# Side-chain replacements in a minibinder for a bacterial SnoaL-like protein

A site made of exposed backbone, proline- and glycine-rich loop and scattered hydrophobic side chains poses a double problem. A binder has to cover the nonpolar surface while accommodating the peptide groups and charges beside it. Here the site belonged to a bacterial SnoaL-like domain-containing protein, and the binder was a helical minibinder of 66 residues. All structures and outcomes were computational predictions, and none was checked by experiment.

Target sequence: MSVETVAKRLVALCREGKYEEAQKELYSKDAESIEPDGLPPGALGNVKGLDAIFEKGKKFQESIEQVHGGEISDPIVAGNWFSCIMTLDVTMKQYGRVNMSEVCVYHVNKDGKIDKEQFFYDVG

Starting binder: NKNEPISDEDKARLASMRKPVLRLYYEVVYGDPESGEDAKEKLEDFQMAIFFLRQFVRRLIRKYLQ

In the starting model, the binder's first helix lay along target Y95 to V98. Its second helix placed M48, F51 and F52 against a nonpolar surface formed by the target's L39 to A43 loop, M92, Y95, V98, M100 and V123.

## 1. R13S/R23Q/M48L/Q55M

R13S/R23Q/M48L/Q55M was a far poorer predicted binder than the starting design. Originally, R13 formed a salt bridge with target D89, R23 grazed target Q94, M48 lay between the target's proline-rich loop and Y95, and Q55 hydrogen-bonded to the backbone of target D122. The variant could not be placed reliably, so the loss could not be traced to any one replacement.

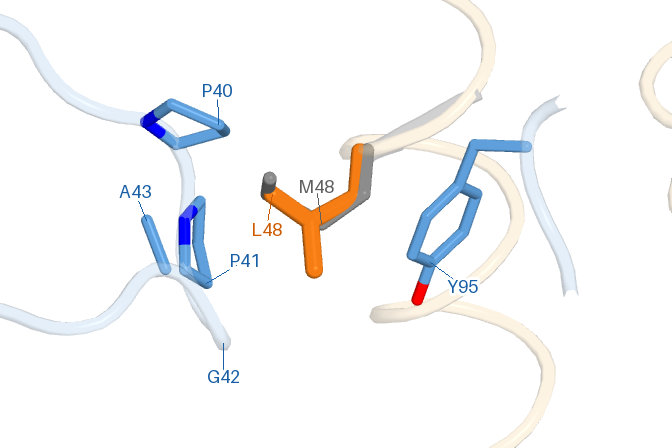
M48L is shown with target P40, P41, G42, A43 and Y95, with the old side chain in gray, the new in orange and target residues in blue. Throughout, dashed lines are the polar contacts of just the one model drawn; the text follows the consensus of the predictions, so the two can differ.

## 2. F51L/R58K

With F51L/R58K, predicted affinity fell steeply. In the second helix, F51 had covered target L39, P40 and V123, while R58 hydrogen-bonded to the backbone of target G124. No dependable binding geometry emerged. Leucine preserves hydrophobicity and lysine preserves charge, so the broad ring, the guanidinium group or both probably mattered.

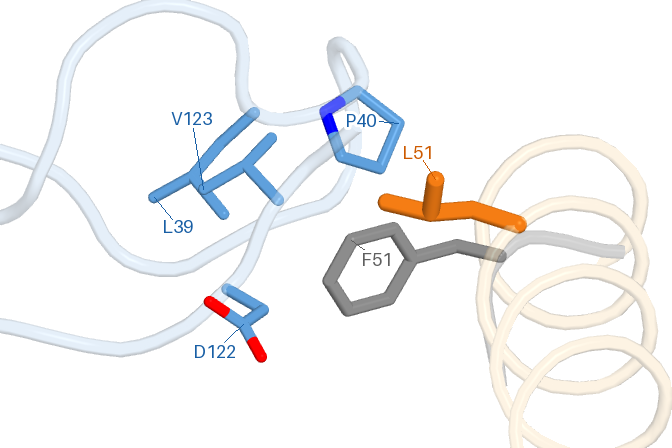
F51L, superimposed on the earlier design's pose, is shown with target L39, P40, D122 and V123.

## 3. M17Q/K42R

The modelled interaction became much weaker with M17Q/K42R. M17, in the first helix, had rested against target V98, whereas binder K42 had no persistent partner. Glutamine made a nonpolar contact position polar, but without a trustworthy model of the complex the cause remained unresolved.

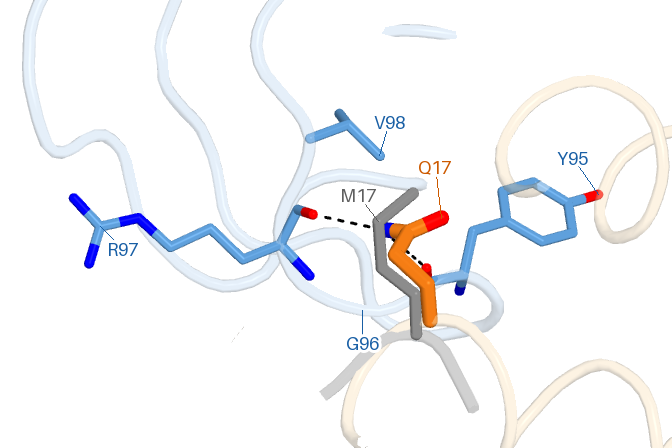
M17Q is shown beside target Y95, G96, R97 and V98.

## 4. E4Q/R13I/M17Q/Q55R

E4Q/R13I/M17Q/Q55R was a better predicted binder and replaced the starting design as the current lead. I13 gave up the salt bridge to target D89, but also removed a positive charge from beside target R97. Q17 exchanged contact with target V98 for a hydrogen bond to the R97 backbone. R55 lost the hydrogen bond to target D122 and only skimmed that region, and binder Q4 stayed outside the interface.

Reduced repulsion and the new hydrogen bond may both have helped, although neither was isolated. M17Q, shared with variant 3, was evidently acceptable in this combination.

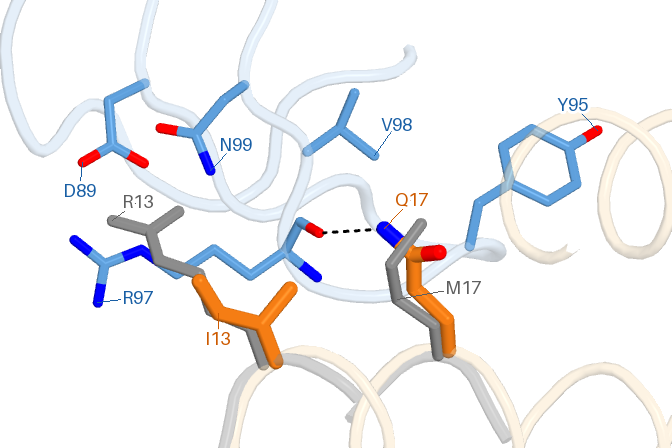
R13I and M17Q are shown with target D89, Y95, R97, V98 and N99.

## 5. E9D/P20L

E9D/P20L lowered predicted affinity sharply relative to the current lead. Binder residue 9 had no lasting contact in either form. P20 had sat against target Q94 and Y95, and leucine retained only Y95. Although new contacts appeared, including a hydrogen bond from Q17 to the backbone of target Y95, S16 lost its bond to the backbone of target R97 and binder A49 left Y95. The larger side chain may have displaced the first helix.

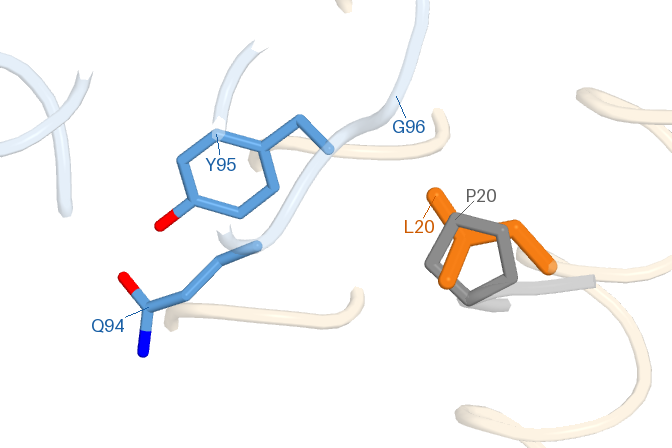
P20L is shown against target Q94, Y95 and G96.

## 6. S16Y/Q17L/M48Y/R58Q

S16Y/Q17L/M48Y/R58Q greatly weakened the modelled interaction. S16 and Q17 had both hydrogen-bonded to the backbone of target R97, M48 had nestled between the target loop and Y95, and R58 had touched target G124. Leucine has no side-chain hydrogen-bonding group, and either tyrosine could have crowded the interface, but no reliable pose was available to test these explanations.

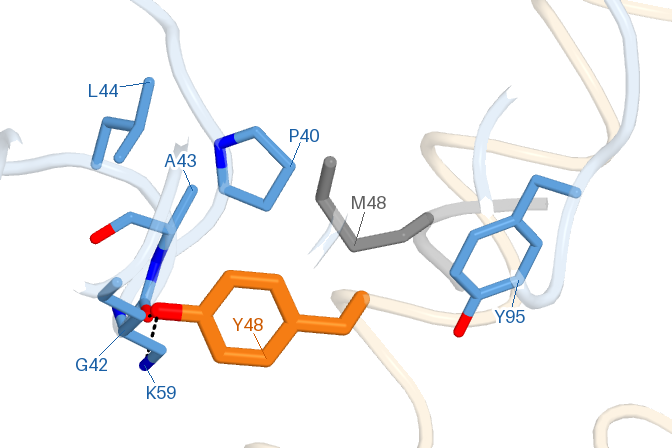
M48Y is shown among target P40, G42, A43, L44, K59 and Y95.

## 7. A12E/P20L

Predicted affinity dropped far below that of the current lead with A12E/P20L. Binder residue 12 made no stable contact before or after. L20 again touched target Y95 without Q94, and S16 again lost its hydrogen bond to target R97. Gains elsewhere, including a salt bridge from binder E9 to R97, did not compensate. The resemblance to variant 5 implicated the leucine.

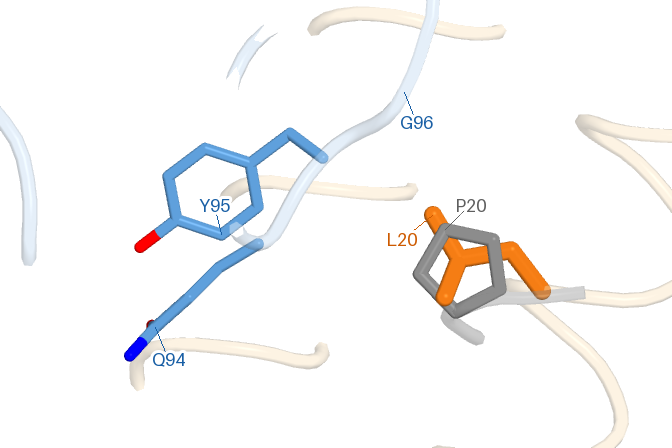
P20L is shown beside target Q94, Y95 and G96.

## 8. P20L/Q47M

P20L/Q47M gave a much poorer predicted binder. M47 touched target P41 just as glutamine had. With L20, Q17 again bonded to the backbone of target Y95, while S16, A49 and R58 lost their contacts with target R97, Y95 and G124, respectively. A recurring shift alongside different companion replacements suggested that position 20 had little spare room.

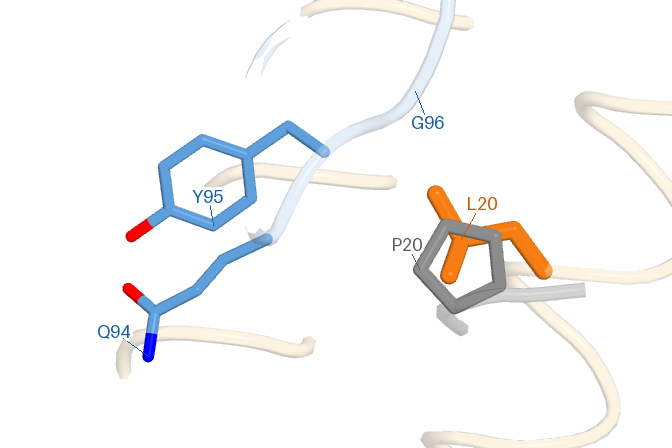
Target Q94, Y95 and G96 are drawn around P20L.

## 9. L24Q/E44W

After L24Q/E44W, the modelled interaction was far weaker. L24 had lightly contacted target Q94 and Y95, and E44 had lain against target P41 and G42. The variant adopted no well-defined pose. Glutamine may have disturbed nonpolar packing at the rim, or tryptophan may have been too bulky for the target loop.

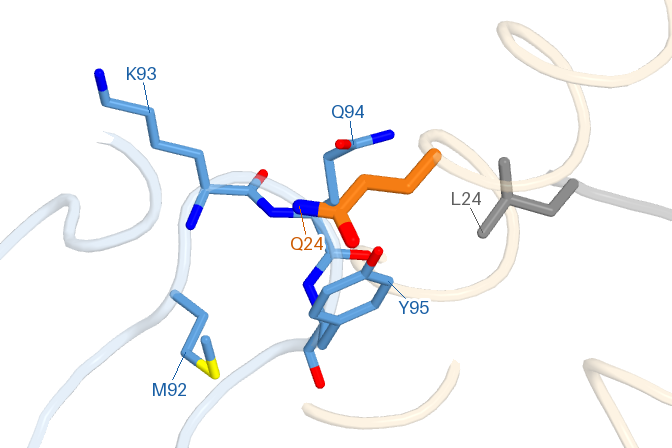
L24Q, superimposed on the earlier design's pose, is shown with target M92, K93, Q94 and Y95.

## 10. I13E/E44W

I13E/E44W caused a large fall in predicted affinity. I13 had only brushed target R97 and N99. A glutamate there might attract R97 but could also repel target D89, and the complex was too uncertain to show either effect. Both variants that replaced E44, beside target P41 and G42, with tryptophan had now fared badly, casting suspicion on it without isolating it.

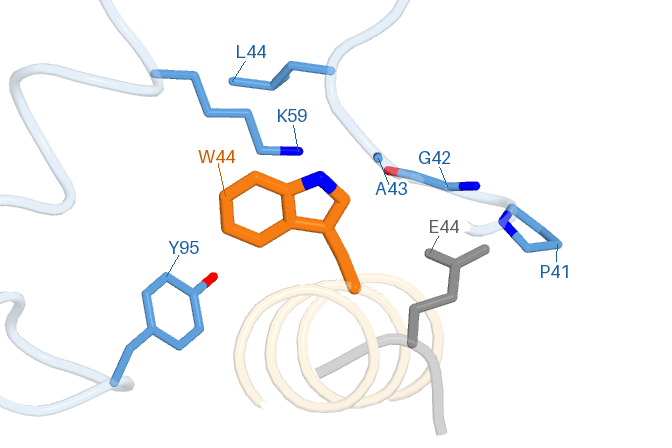
E44W is shown with target P41, G42, A43, L44, K59 and Y95.

## 11. P20A/R59E

Predicted affinity rose with P20A/R59E, which became the current lead. A20 kept the contact with target Y95, and the S16 hydrogen bond survived. E59 gave up arginine's bond to the backbone of target N99. Elsewhere, R23 gained a hydrogen bond to target Q94, and E9 formed a salt bridge with target R97 despite approaching the acidic D89.

Alanine is small and favors helices, so it plausibly let the first helix settle against the strand, though R59E may have contributed. Binder A49 left target Y95 here too, making that loss an unlikely explanation for the leucine results.

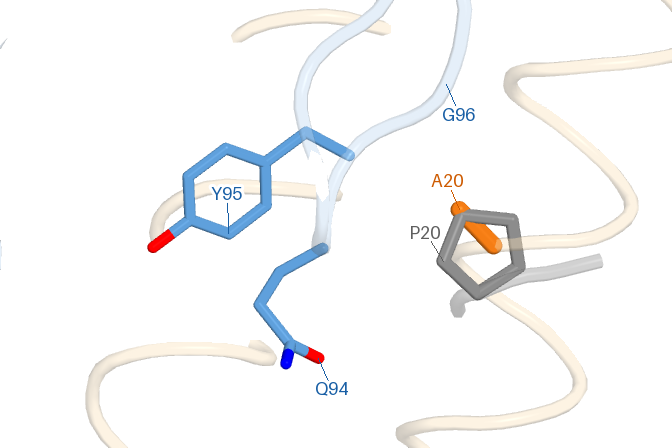
P20A is shown against target Q94, Y95 and G96.

## 12. A20L/F46L

A20L/F46L was a far poorer predicted binder than the new lead. Binder residue 46 stayed clear of the target. L20 still met target Y95, but the hydrogen bonds from S16 to target R97 and from R23 to target Q94 disappeared. Extra contacts with target Y121 and M100 did not offset what again looked like crowding at position 20.

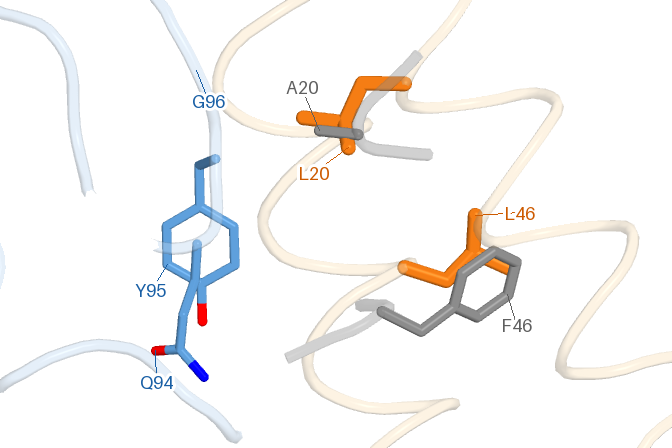
A20L and F46L are shown with target Q94, Y95 and G96.

## 13. A12E/D32E

A12E/D32E strengthened the modelled interaction and was carried forward as the current lead. E12, in the first helix, came into marginal contact with target R97, which alanine had not reached, while binder loop residue 32 remained unengaged. Added negative charge near the arginine may have helped, but the contacts did not clearly explain the gain.

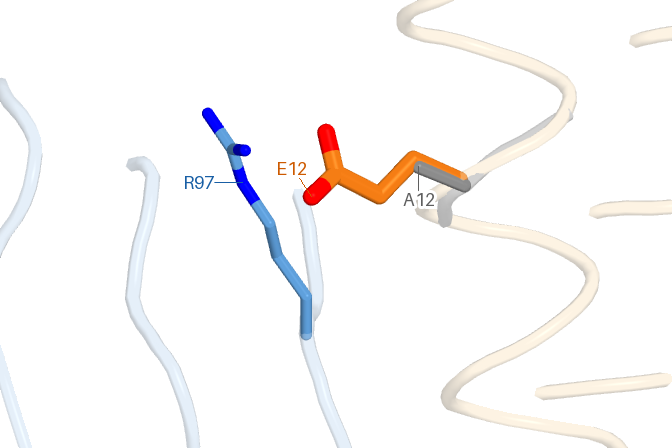
A12E is shown near target R97.

## 14. A20S/M48V

Predicted affinity was essentially unchanged by A20S/M48V, and the current lead was retained. S20 stayed against target Y95 and added a hydrogen bond to the G96 backbone. The shorter V48 lost target P40 but kept G42, A43 and Y95. Either both replacements were tolerated, or a gain at one offset a loss at the other.

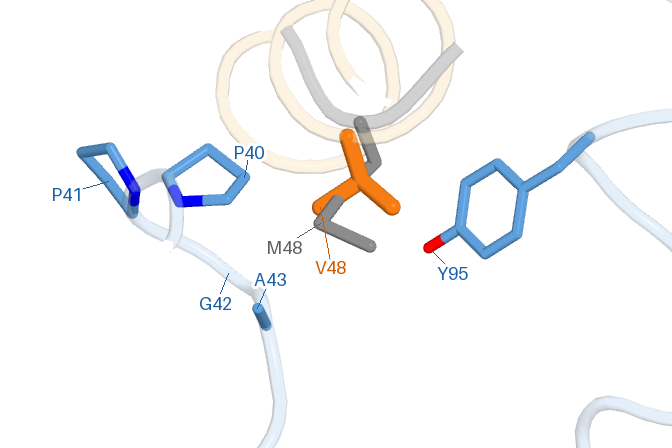
M48V is shown with target P40, P41, G42, A43 and Y95.

## 15. M48L/F52M

M48L/F52M made the modelled interaction weaker. L48 lost target G42, and M52 held target M92 and Y95 without reaching V98 or M100 as phenylalanine had. Q47 and R55 also lost packing against target P41 and D122, respectively, although E12 gained a salt bridge with target R97. Thinner coverage by the second helix was a plausible cause.

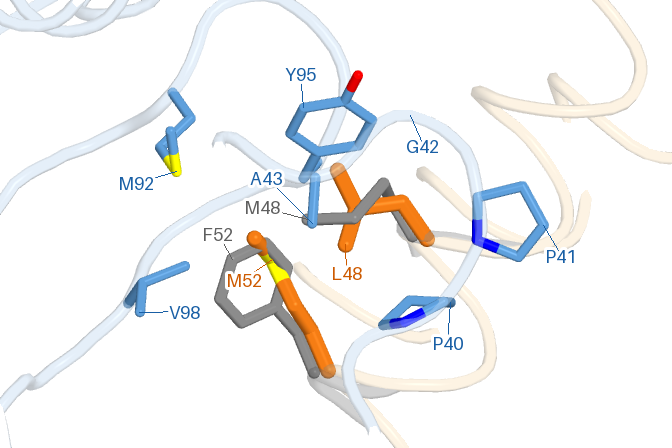
M48L and F52M are shown with target P40 to A43, M92, Y95 and V98.

## 16. A20L/F51W

With A20L/F51W, predicted affinity fell a long way. W51 kept phenylalanine's partners, reached target Y121 and hydrogen-bonded to the backbone of target V123. L20 remained on target Y95, but S16 and R23 lost their hydrogen bonds, as in variant 12. Leucine was therefore the likelier cause, leaving the value of tryptophan unknown.

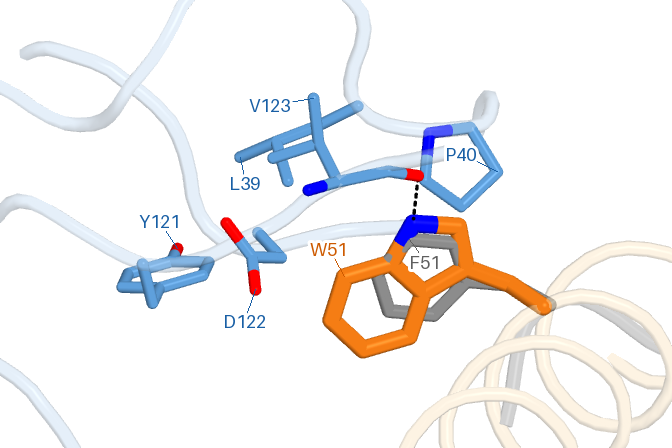
F51W is shown among target L39, P40, Y121, D122 and V123.

## 17. E9D/F52M

E9D/F52M was about as good a predicted binder as the current lead and was not adopted. The shorter D9 lost both the salt bridge to target R97 and the proximity to target D89, while binder E12 took over the bridge. M52 contacted target M92, Y95 and V98 but not M100, and M48 lost target G42. Methionine could thus serve at position 52, suggesting that variant 15 suffered from M48L or from the pairing.

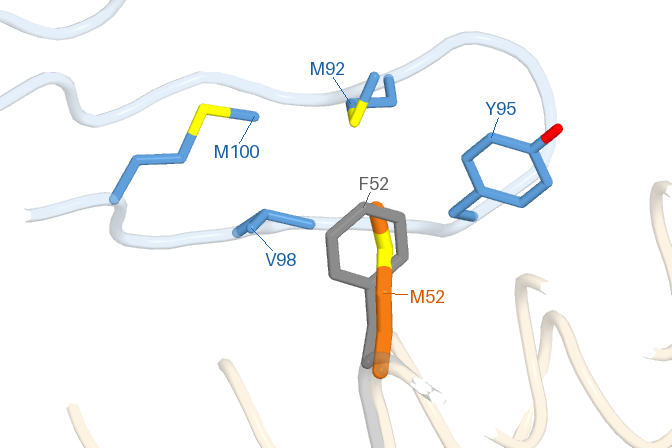
F52M is shown against target M92, Y95, V98 and M100.

## The final design and the preferences of the site

Variant 13 was the best design overall and a far better predicted binder than the start. It carried E4Q/A12E/R13I/M17Q/P20A/D32E/Q55R/R59E.

Final binder: NKNQPISDEDKEILASQRKAVLRLYYEVVYGEPESGEDAKEKLEDFQMAIFFLRRFVRELIRKYLQ

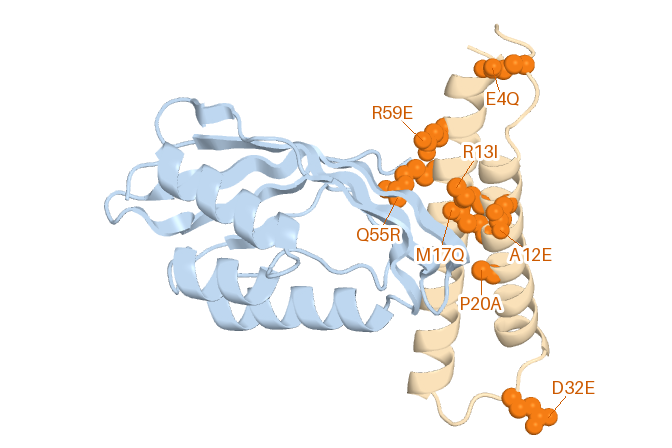
The final complex is shown with the target in pale blue, the binder in pale orange and side chains that differ from the start as orange spheres.

The predictions favored a first helix lying close to the target strand, with S16 and Q17 hydrogen-bonding to the backbone of target R97 and R23 bonding to target Q94. Binder position 20, facing target Y95, suited a compact residue: alanine was in the best design, and proline and serine were accommodated. Every variant with leucine there lost the S16 bond and much of its predicted affinity. Near target R97, the favored designs had isoleucine instead of arginine at binder position 13 and a glutamate at 9 or 12 available for a salt bridge.

On the second helix, the predictions favored broad nonpolar coverage, with M48 between the target loop and Y95, F51 over target L39, P40 and V123, and phenylalanine or methionine at 52 over target M92, Y95 and V98. R55 and R58 added hydrogen bonds to the backbone of target D122 and G124. Combinations that placed large aromatics at binder position 44 or 48, put leucine at 48 or 51, or removed R58 were disfavored. Because no replacement was tested alone, these preferences remained inferences, of which avoiding leucine at position 20 was the best supported.